Fitting a minibinder to a helical site on a CipC-like protein

A hydrophobic patch ringed by charges poses two problems at once: a partner must cover the nonpolar surface, and it must do so without stripping nearby charges of water and leaving them unpaired. The CipC-like antibiotic response protein from Cytospora presented such a site to a 64-residue minibinder. All structures, and every gain, loss or preservation of binding, were computed rather than measured.

Target sequence: MVFGFGESKDARDQVYDGQPHEGHTSHELIGSAAGFEAVRLWEKKQREEGKPVEHSTAKELIAAAAGFEVDKLIETKGLDFVDREKAKHQAKRQAEELYNQQYGEREQFHPDHEGPREFQGY

Starting binder: KKLSIDDEFAAFMASDDGSGKSISAQFAKYYSKYQKLAKDNGIDMSEDEIFIKVMDFMEKKLNR

Co-folded model of the target and the binder:
Amino acid sequence: MVFGFGESKDARDQVYDGQPHEGHTSHELIGSAAGFEAVRLWEKKQREEGKPVEHSTAKELIAAAAGFEVDKLIETKGLDFVDREKAKHQAKRQAEELYNQQYGEREQFHPDHEGPREFQGY
Amino acid sequence: KKLSIDDEFAAFMASDDGSGKSISAQFAKYYSKYQKLAKDNGIDMSEDEIFIKVMDFMEKKLNR
């Protein structure tokens, strides 16, 4: 299942700032955190150097970044007990859904478009 | 020399035949390469900055 911005922000903060443990940590939590982070960093890139981007290109890139972020989390946080492939699948789905929720109503991404408030503060 | 890193990285990507690998695996390879280039050239970059640079280069590759 995919989360909205508030829930995925909470997942990201719990994973990155907390100490994930076996009894509470699932591929859904890790995937949601990674998905949020991938879209957040992509949006930061676009605000700094961005141009209008086709949705298909943005989503492919965000999905790749989300998959990589799962690998980083597992390696750096010692989360080998998490199903890596399921977490990557969840991360890609989460990232695509967040992108669609924020930007999908437009023909393409524009750097002038307002970003999610949940990305602020990092 | 930020520009020379970017030129060298672009050449690496152009010569790389990443076909047959997942886009996530390609991302990991390119992240590691850019990080090494920055380190070898004495450029201090955060993980977020490297991530963003790799996303920018891969975006151009995906558009082609």

The target's Leu41, Trp42, Leu61, Ala64, Ala65 and Phe68 formed the patch, bordered by residues such as Arg40, Lys45, Glu49 and Lys72. The binder faced it with its second and third helices. All mutations below were in the binder, and the residues they touched were the target's.

Round 1 combined A28M, I52D, D56E and E59W. Ala28 had touched Phe68, Ile52 lay against Lys44 and Lys45, Asp56 sat near Glu49, and Glu59 bonded to Lys45 and Gln46. The result was a far poorer predicted binder. It could not be placed reliably on the target, so no contacts explained the loss.

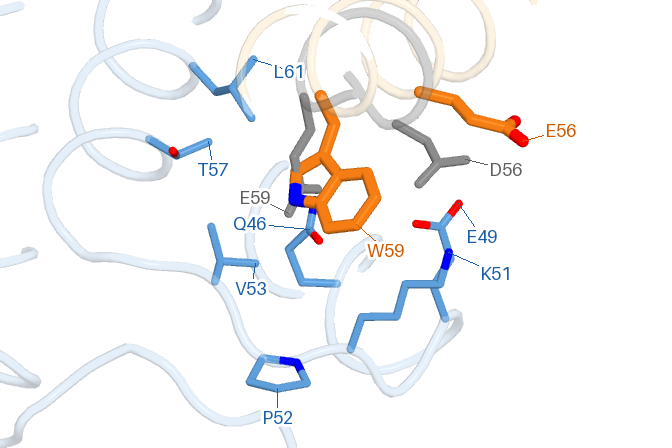
E59W and D56E near the target's Gln46, Glu49 and Val53, with old side chains gray, new ones orange and target residues blue. Each close-up shows one of several predicted models, with close polar atoms joined by dashes; a bond that most other predictions lack is treated as absent in the text.

Round 2 made I23L, Y31F, E47D and I52V, whose original residues met Ala64, Phe68, Lys72 and the Lys44/Lys45 pair, respectively. Predicted affinity was essentially unchanged. These contacts all survived, probably because each substitute kept its predecessor's chemical character, and the starting design stayed in place.

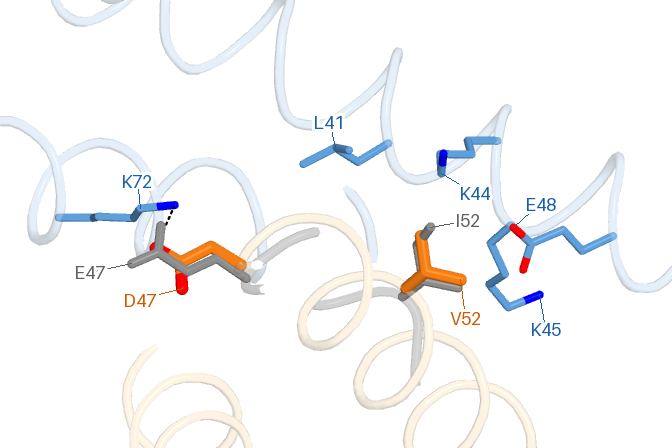
I52V and E47D with the target's Lys44, Lys45 and Lys72.

Round 3 introduced S24F, F51L and M55I. Ser24 had rested on Gly67, Phe51 spanned Leu41, Ala65, Phe68 and Glu69, and Met55 reached Leu41, Trp42, Lys45 and Leu61. This was a comparable predicted binder. Leu51 and Ile55 covered less of the patch, while Phe24 added contact with Phe68, perhaps in compensation.

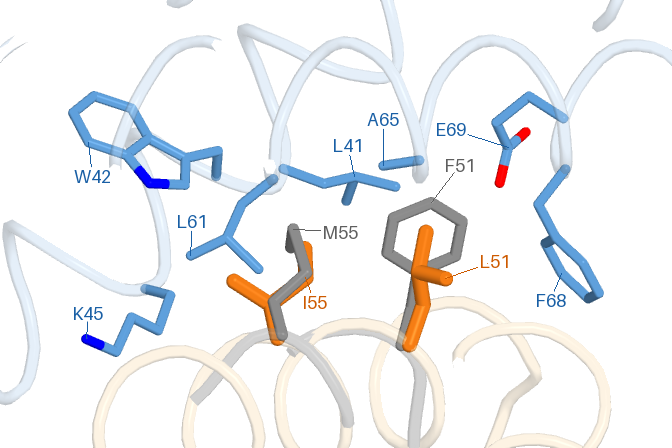
M55I and F51L with the target's Leu41, Trp42 and Phe68.

Round 4 paired I23L with A28G, on the second helix where Ile23 met Ala64 and Ala28 met Phe68. The pair was expected to enhance affinity and became the best design so far. Leu23 shifted to Glu60, Gly28 only grazed Phe68, and the binder's Ser24 gained packing against Ala64, as did its Met58 and Glu59 against Leu61. Removing a methyl group may have let the helices settle closer.

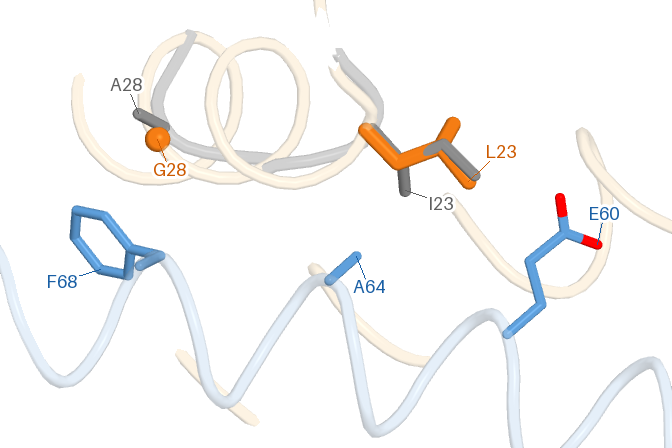
I23L and A28G with the target's Glu60, Ala64 and Phe68.

Round 5 tried F27W, E47D, E59A and L62A. Phe27 had covered Ala65 and Phe68, the two glutamates paired with Lys72 and Lys45, and Leu62 touched Glu60 and Leu61. Predicted affinity fell sharply, and no dependable arrangement emerged. An oversized indole or the two truncations could have been responsible.

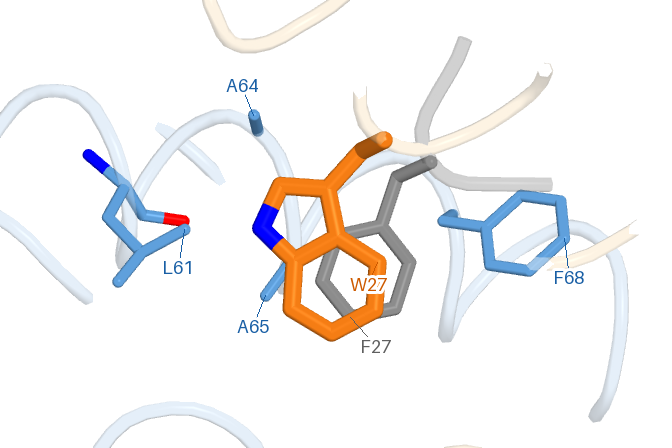
F27W with the target's Leu61, Ala65 and Phe68.

Round 6 replaced polar side chains through S24M, E47I and E59M. Ser24 had hydrogen-bonded to Lys92 and the Ala64 backbone, while both glutamates formed salt bridges. The mutations were expected to reduce affinity greatly. Both methionines found nonpolar contacts and Ile47 scarcely reached the target, suggesting that the added packing did not repay the combined loss of polar bonds.

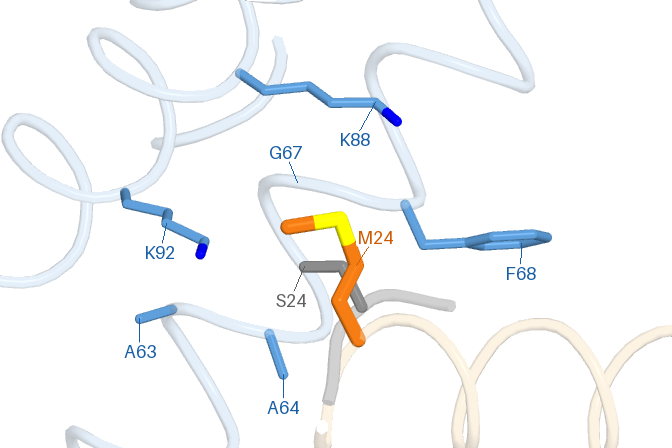
S24M with the target's Ala64, Phe68 and Lys92.

In round 7, F27M and E59K altered the ring lying on Ala65 and Phe68 and the carboxylate paired with Lys45. The variant was a much poorer predicted binder, with no trustworthy placement. A lysine facing Lys45 would plausibly be repelled, although loss of the rigid ring may also have mattered.

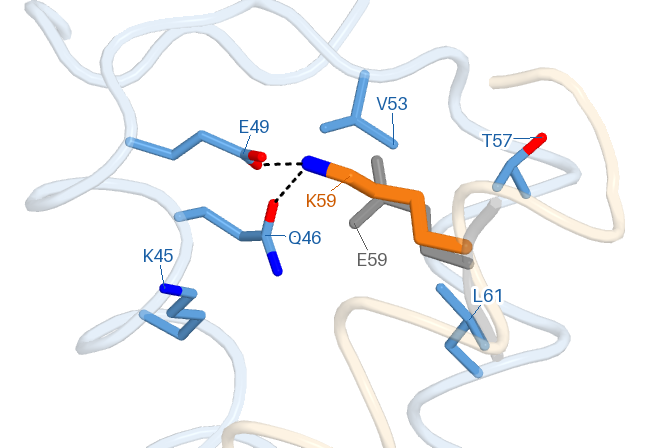
E59K with the target's Lys45, Gln46 and Glu49.

Round 8 brought F27L, again over Ala65 and Phe68, with D56M beside Lys45 and L62M beside Glu60 and Leu61. Modelled affinity held steady. Leu27 kept both partners and added Ala64, while the methionines preserved their predecessors' packing, so aromaticity seemed dispensable at position 27.

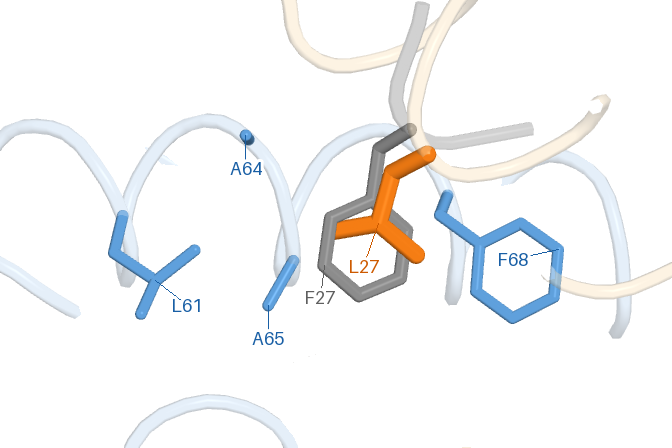
F27L with the target's Ala64, Ala65 and Phe68.

Round 9 combined F51A and E59L, removing a ring that spanned the patch and the salt bridge to Lys45. The design was neither a better nor a poorer predicted binder. Ala51 hardly reached Leu41, and Leu59 met Val53. The binder's Asp56 took over the pairing with Lys45, a possible compensation, but the contacts did not explain why the ring could be spared.

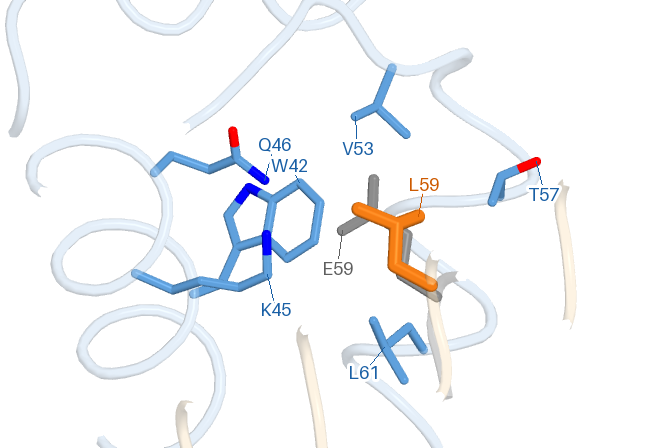
E59L with the target's Lys45, Val53 and Leu61.

Round 10 made Y31F and D56E, at residues lying on Phe68 and Lys45, respectively. Little change in affinity was predicted. Both contacts persisted, though Glu56 approached the like-charged Glu49, and the tyrosine hydroxyl appeared to contribute little.

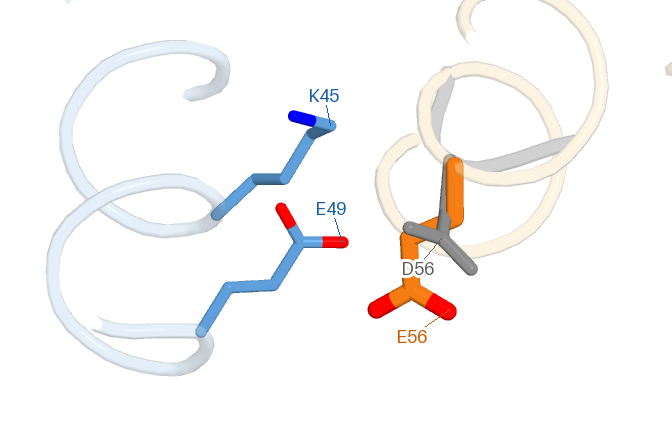
D56E with the target's Lys45 and Glu49.

Round 11 tested L23V and D48M. Leu23 had touched Glu60, and Asp48 paired with Arg40 while lying near Leu41 and Glu37. This gave a poorer predicted binder. Val23 moved to Ala64, and Met48 lay against Leu41 and Lys44. Losing the arginine salt bridge may have outweighed any relief from repulsion by Glu37.

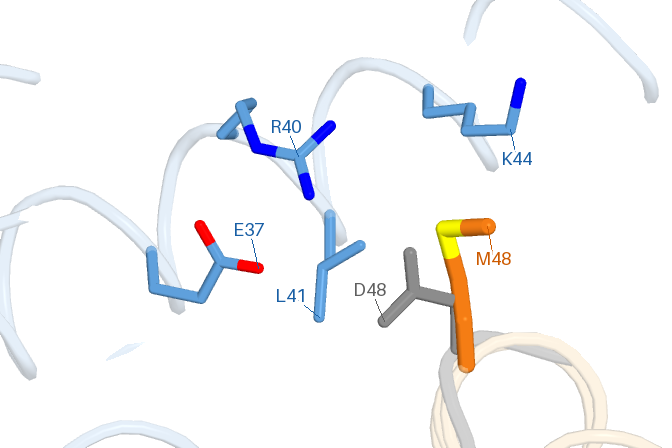
D48M with the target's Glu37, Arg40 and Leu41.

Round 12 introduced K1S, I5V, S24T and L37I. Only Ser24 had held steady contacts, with Ala64, Gly67 and Lys92. The variant was a better predicted binder, and all four mutations were carried forward. Thr24 retained both hydrogen bonds and reached Phe68. Adding a methyl while keeping the hydroxyl was a plausible benefit, though the other mutations may have contributed.

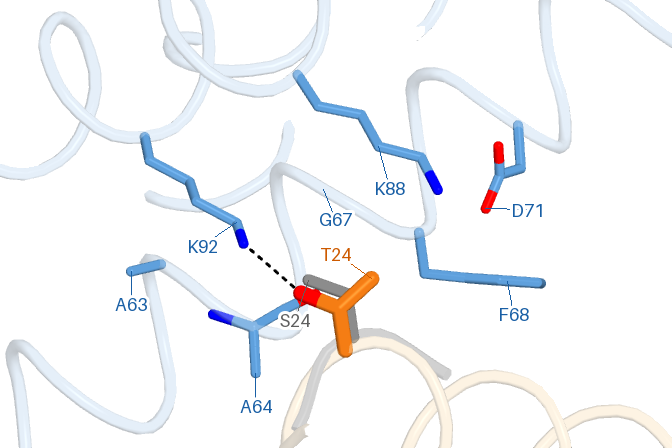
S24T with the target's Ala64, Phe68 and Lys92.

Round 13 applied G28F and Y31L, where Gly28 had grazed Phe68 and Tyr31 lay on Phe68 and Lys72. A large reduction in affinity was expected. Both new residues touched Phe68, but the binder's Thr24, Phe27 and Ile52 each lost a packing contact, as though bulk at position 28 had wedged the surfaces apart.

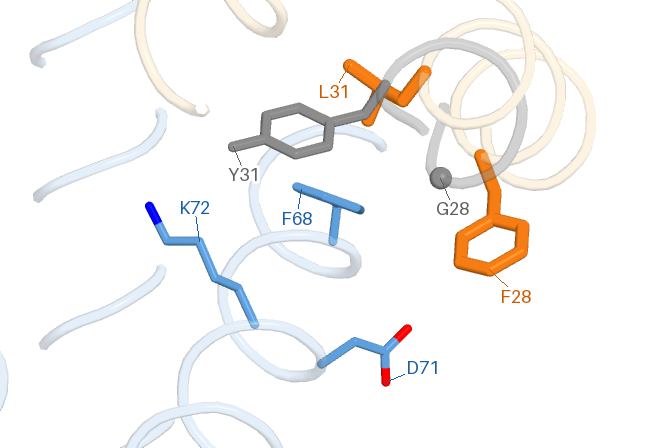
Y31L and G28F with the target's Phe68, Asp71 and Lys72.

Round 14 made L23I and G28E, replacing a leucine that now only brushed Glu60 and Ala64 and the glycine beside Phe68. Predicted affinity declined. Ile23 made fuller contact, but Glu28 approached the target's Asp71, and Thr24 lost its bond to the Ala64 backbone. Crowding and charge repulsion were both likely costs.

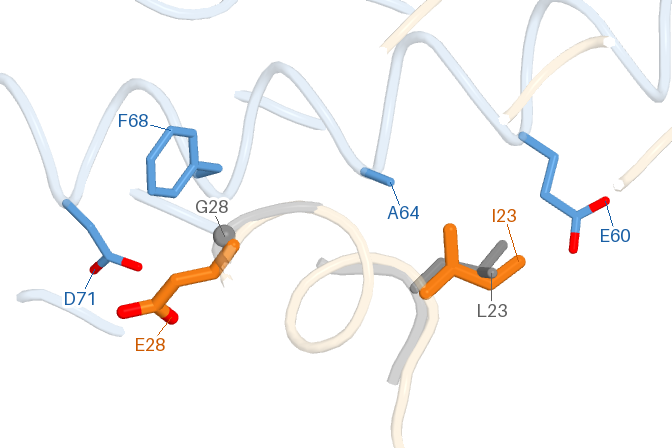
L23I and G28E with the target's Glu60, Ala64 and Asp71.

Round 15 joined Y31F, over Phe68 and Lys72, to I52Q, where isoleucine had touched Leu41, Lys44 and Lys45. The outcome was a poorer predicted binder. Phe31 kept only Phe68, and Gln52 only Lys45. Since Y31F had been tolerated earlier, reduced nonpolar packing at position 52 was the likelier cause.

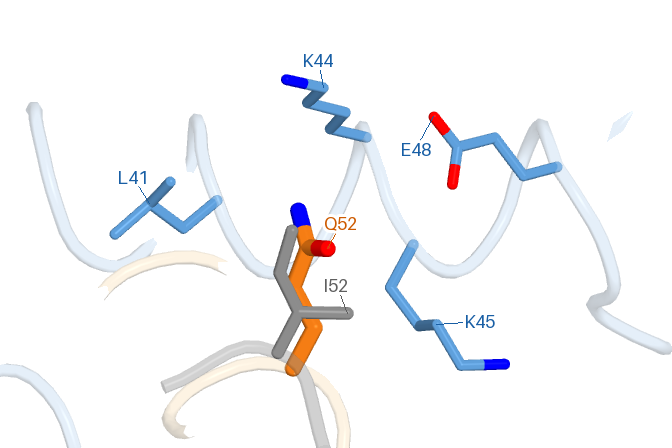
I52Q with the target's Leu41, Lys44 and Lys45.

In round 16, T24H and G28D replaced the threonine bonded to Ala64 and Lys92 and the glycine beside Phe68. They were expected to reduce affinity. His24 bonded instead to Asp71 and the backbone of Gly67 and Phe68, while Asp28 brought its charge near Asp71. That repulsion may have offset the new bonds.

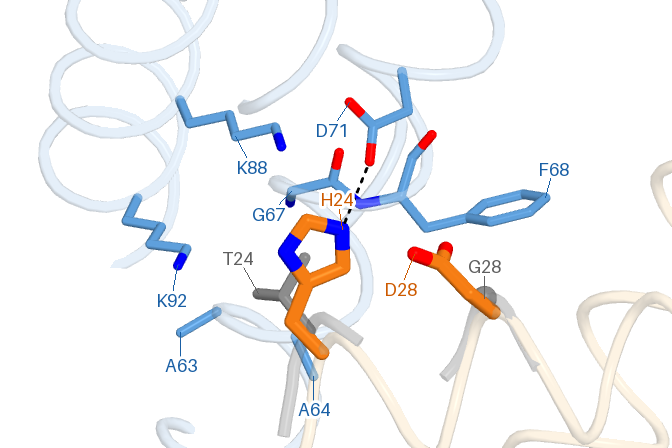
T24H and G28D with the target's Gly67, Phe68 and Asp71.

Round 17 comprised K2P, M55L and R64Q. Met55 had nestled among Leu41, Trp42, Lys45 and Leu61, whereas the other two residues had no lasting partners. Predicted affinity rose, making this the best design so far. Leu55 kept the same neighbors, so the contacts did not explain the gain. A less flexible side chain or the changes near the chain ends might have helped.

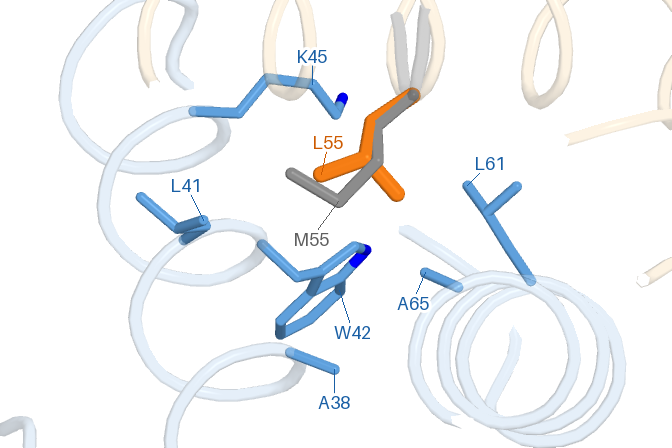
M55L with the target's Leu41, Trp42 and Leu61.

Round 18 tried T24W and F27S, removing the hydroxyl bonded to Ala64 and Lys92 and the ring covering Ala65 and Phe68. This was a far poorer predicted binder. Trp24 lay against Ala63, His89 and Lys92, Ser27 touched only Ala64, and the binder's Asp48 switched from Arg40 to Lys72. The redistributed bulk had apparently shifted the whole binder.

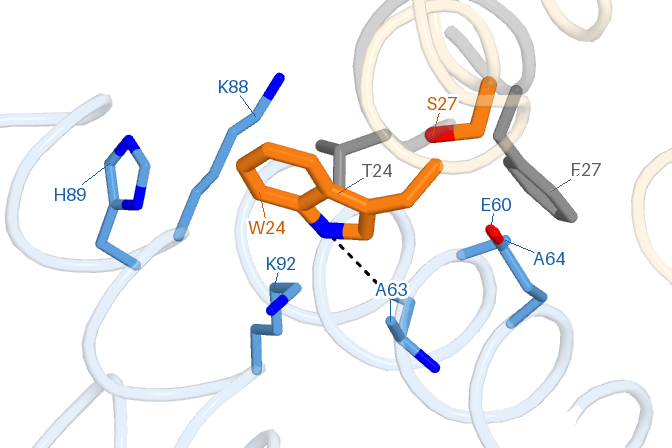
T24W and F27S near the target's Ala63, His89 and Lys92, with the old binder laid onto the new pose.

The best design overall came from round 17 and carried K1S, K2P, I5V, I23L, S24T, A28G, L37I, M55L and R64Q. It was a far better predicted binder than the starting design, with a confidently modelled interface.

Final binder: SPLSVDDEFAAFMASDDGSGKSLTAQFGKYYSKYQKIAKDNGIDMSEDEIFIKVLDFMEKKLNQ

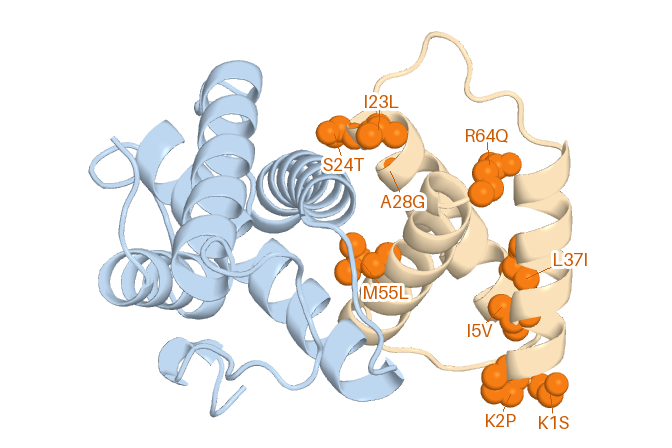
The final complex, with the target pale blue, the binder pale orange and side chains that differ from the start as orange spheres.

Because mutations always came in groups, the preferences of single positions remained inferences. The predictions favored a nonpolar face made of the binder's Phe27, Tyr31, Phe51, Ile52 and Leu55, covering the target's Leu41, Trp42, Leu61, Ala65 and Phe68. Leucine was tolerated at 27, phenylalanine at 31, valine at 52 and even alanine at 51. Where the second helix passed close to the target, they favored a small hydrogen-bonding threonine at 24 and glycine at 28.

Around the rim, the predictions favored acidic residues at binder positions 47, 48 and 59, facing the target's Lys72, Arg40 and Lys45, although the last could be spared when the binder's Asp56 took its role. They disfavored designs with bulk or negative charge at 28, polar residues at 27 or 52, tryptophan at 24, tryptophan or methionine at 27, or a positive charge at 59.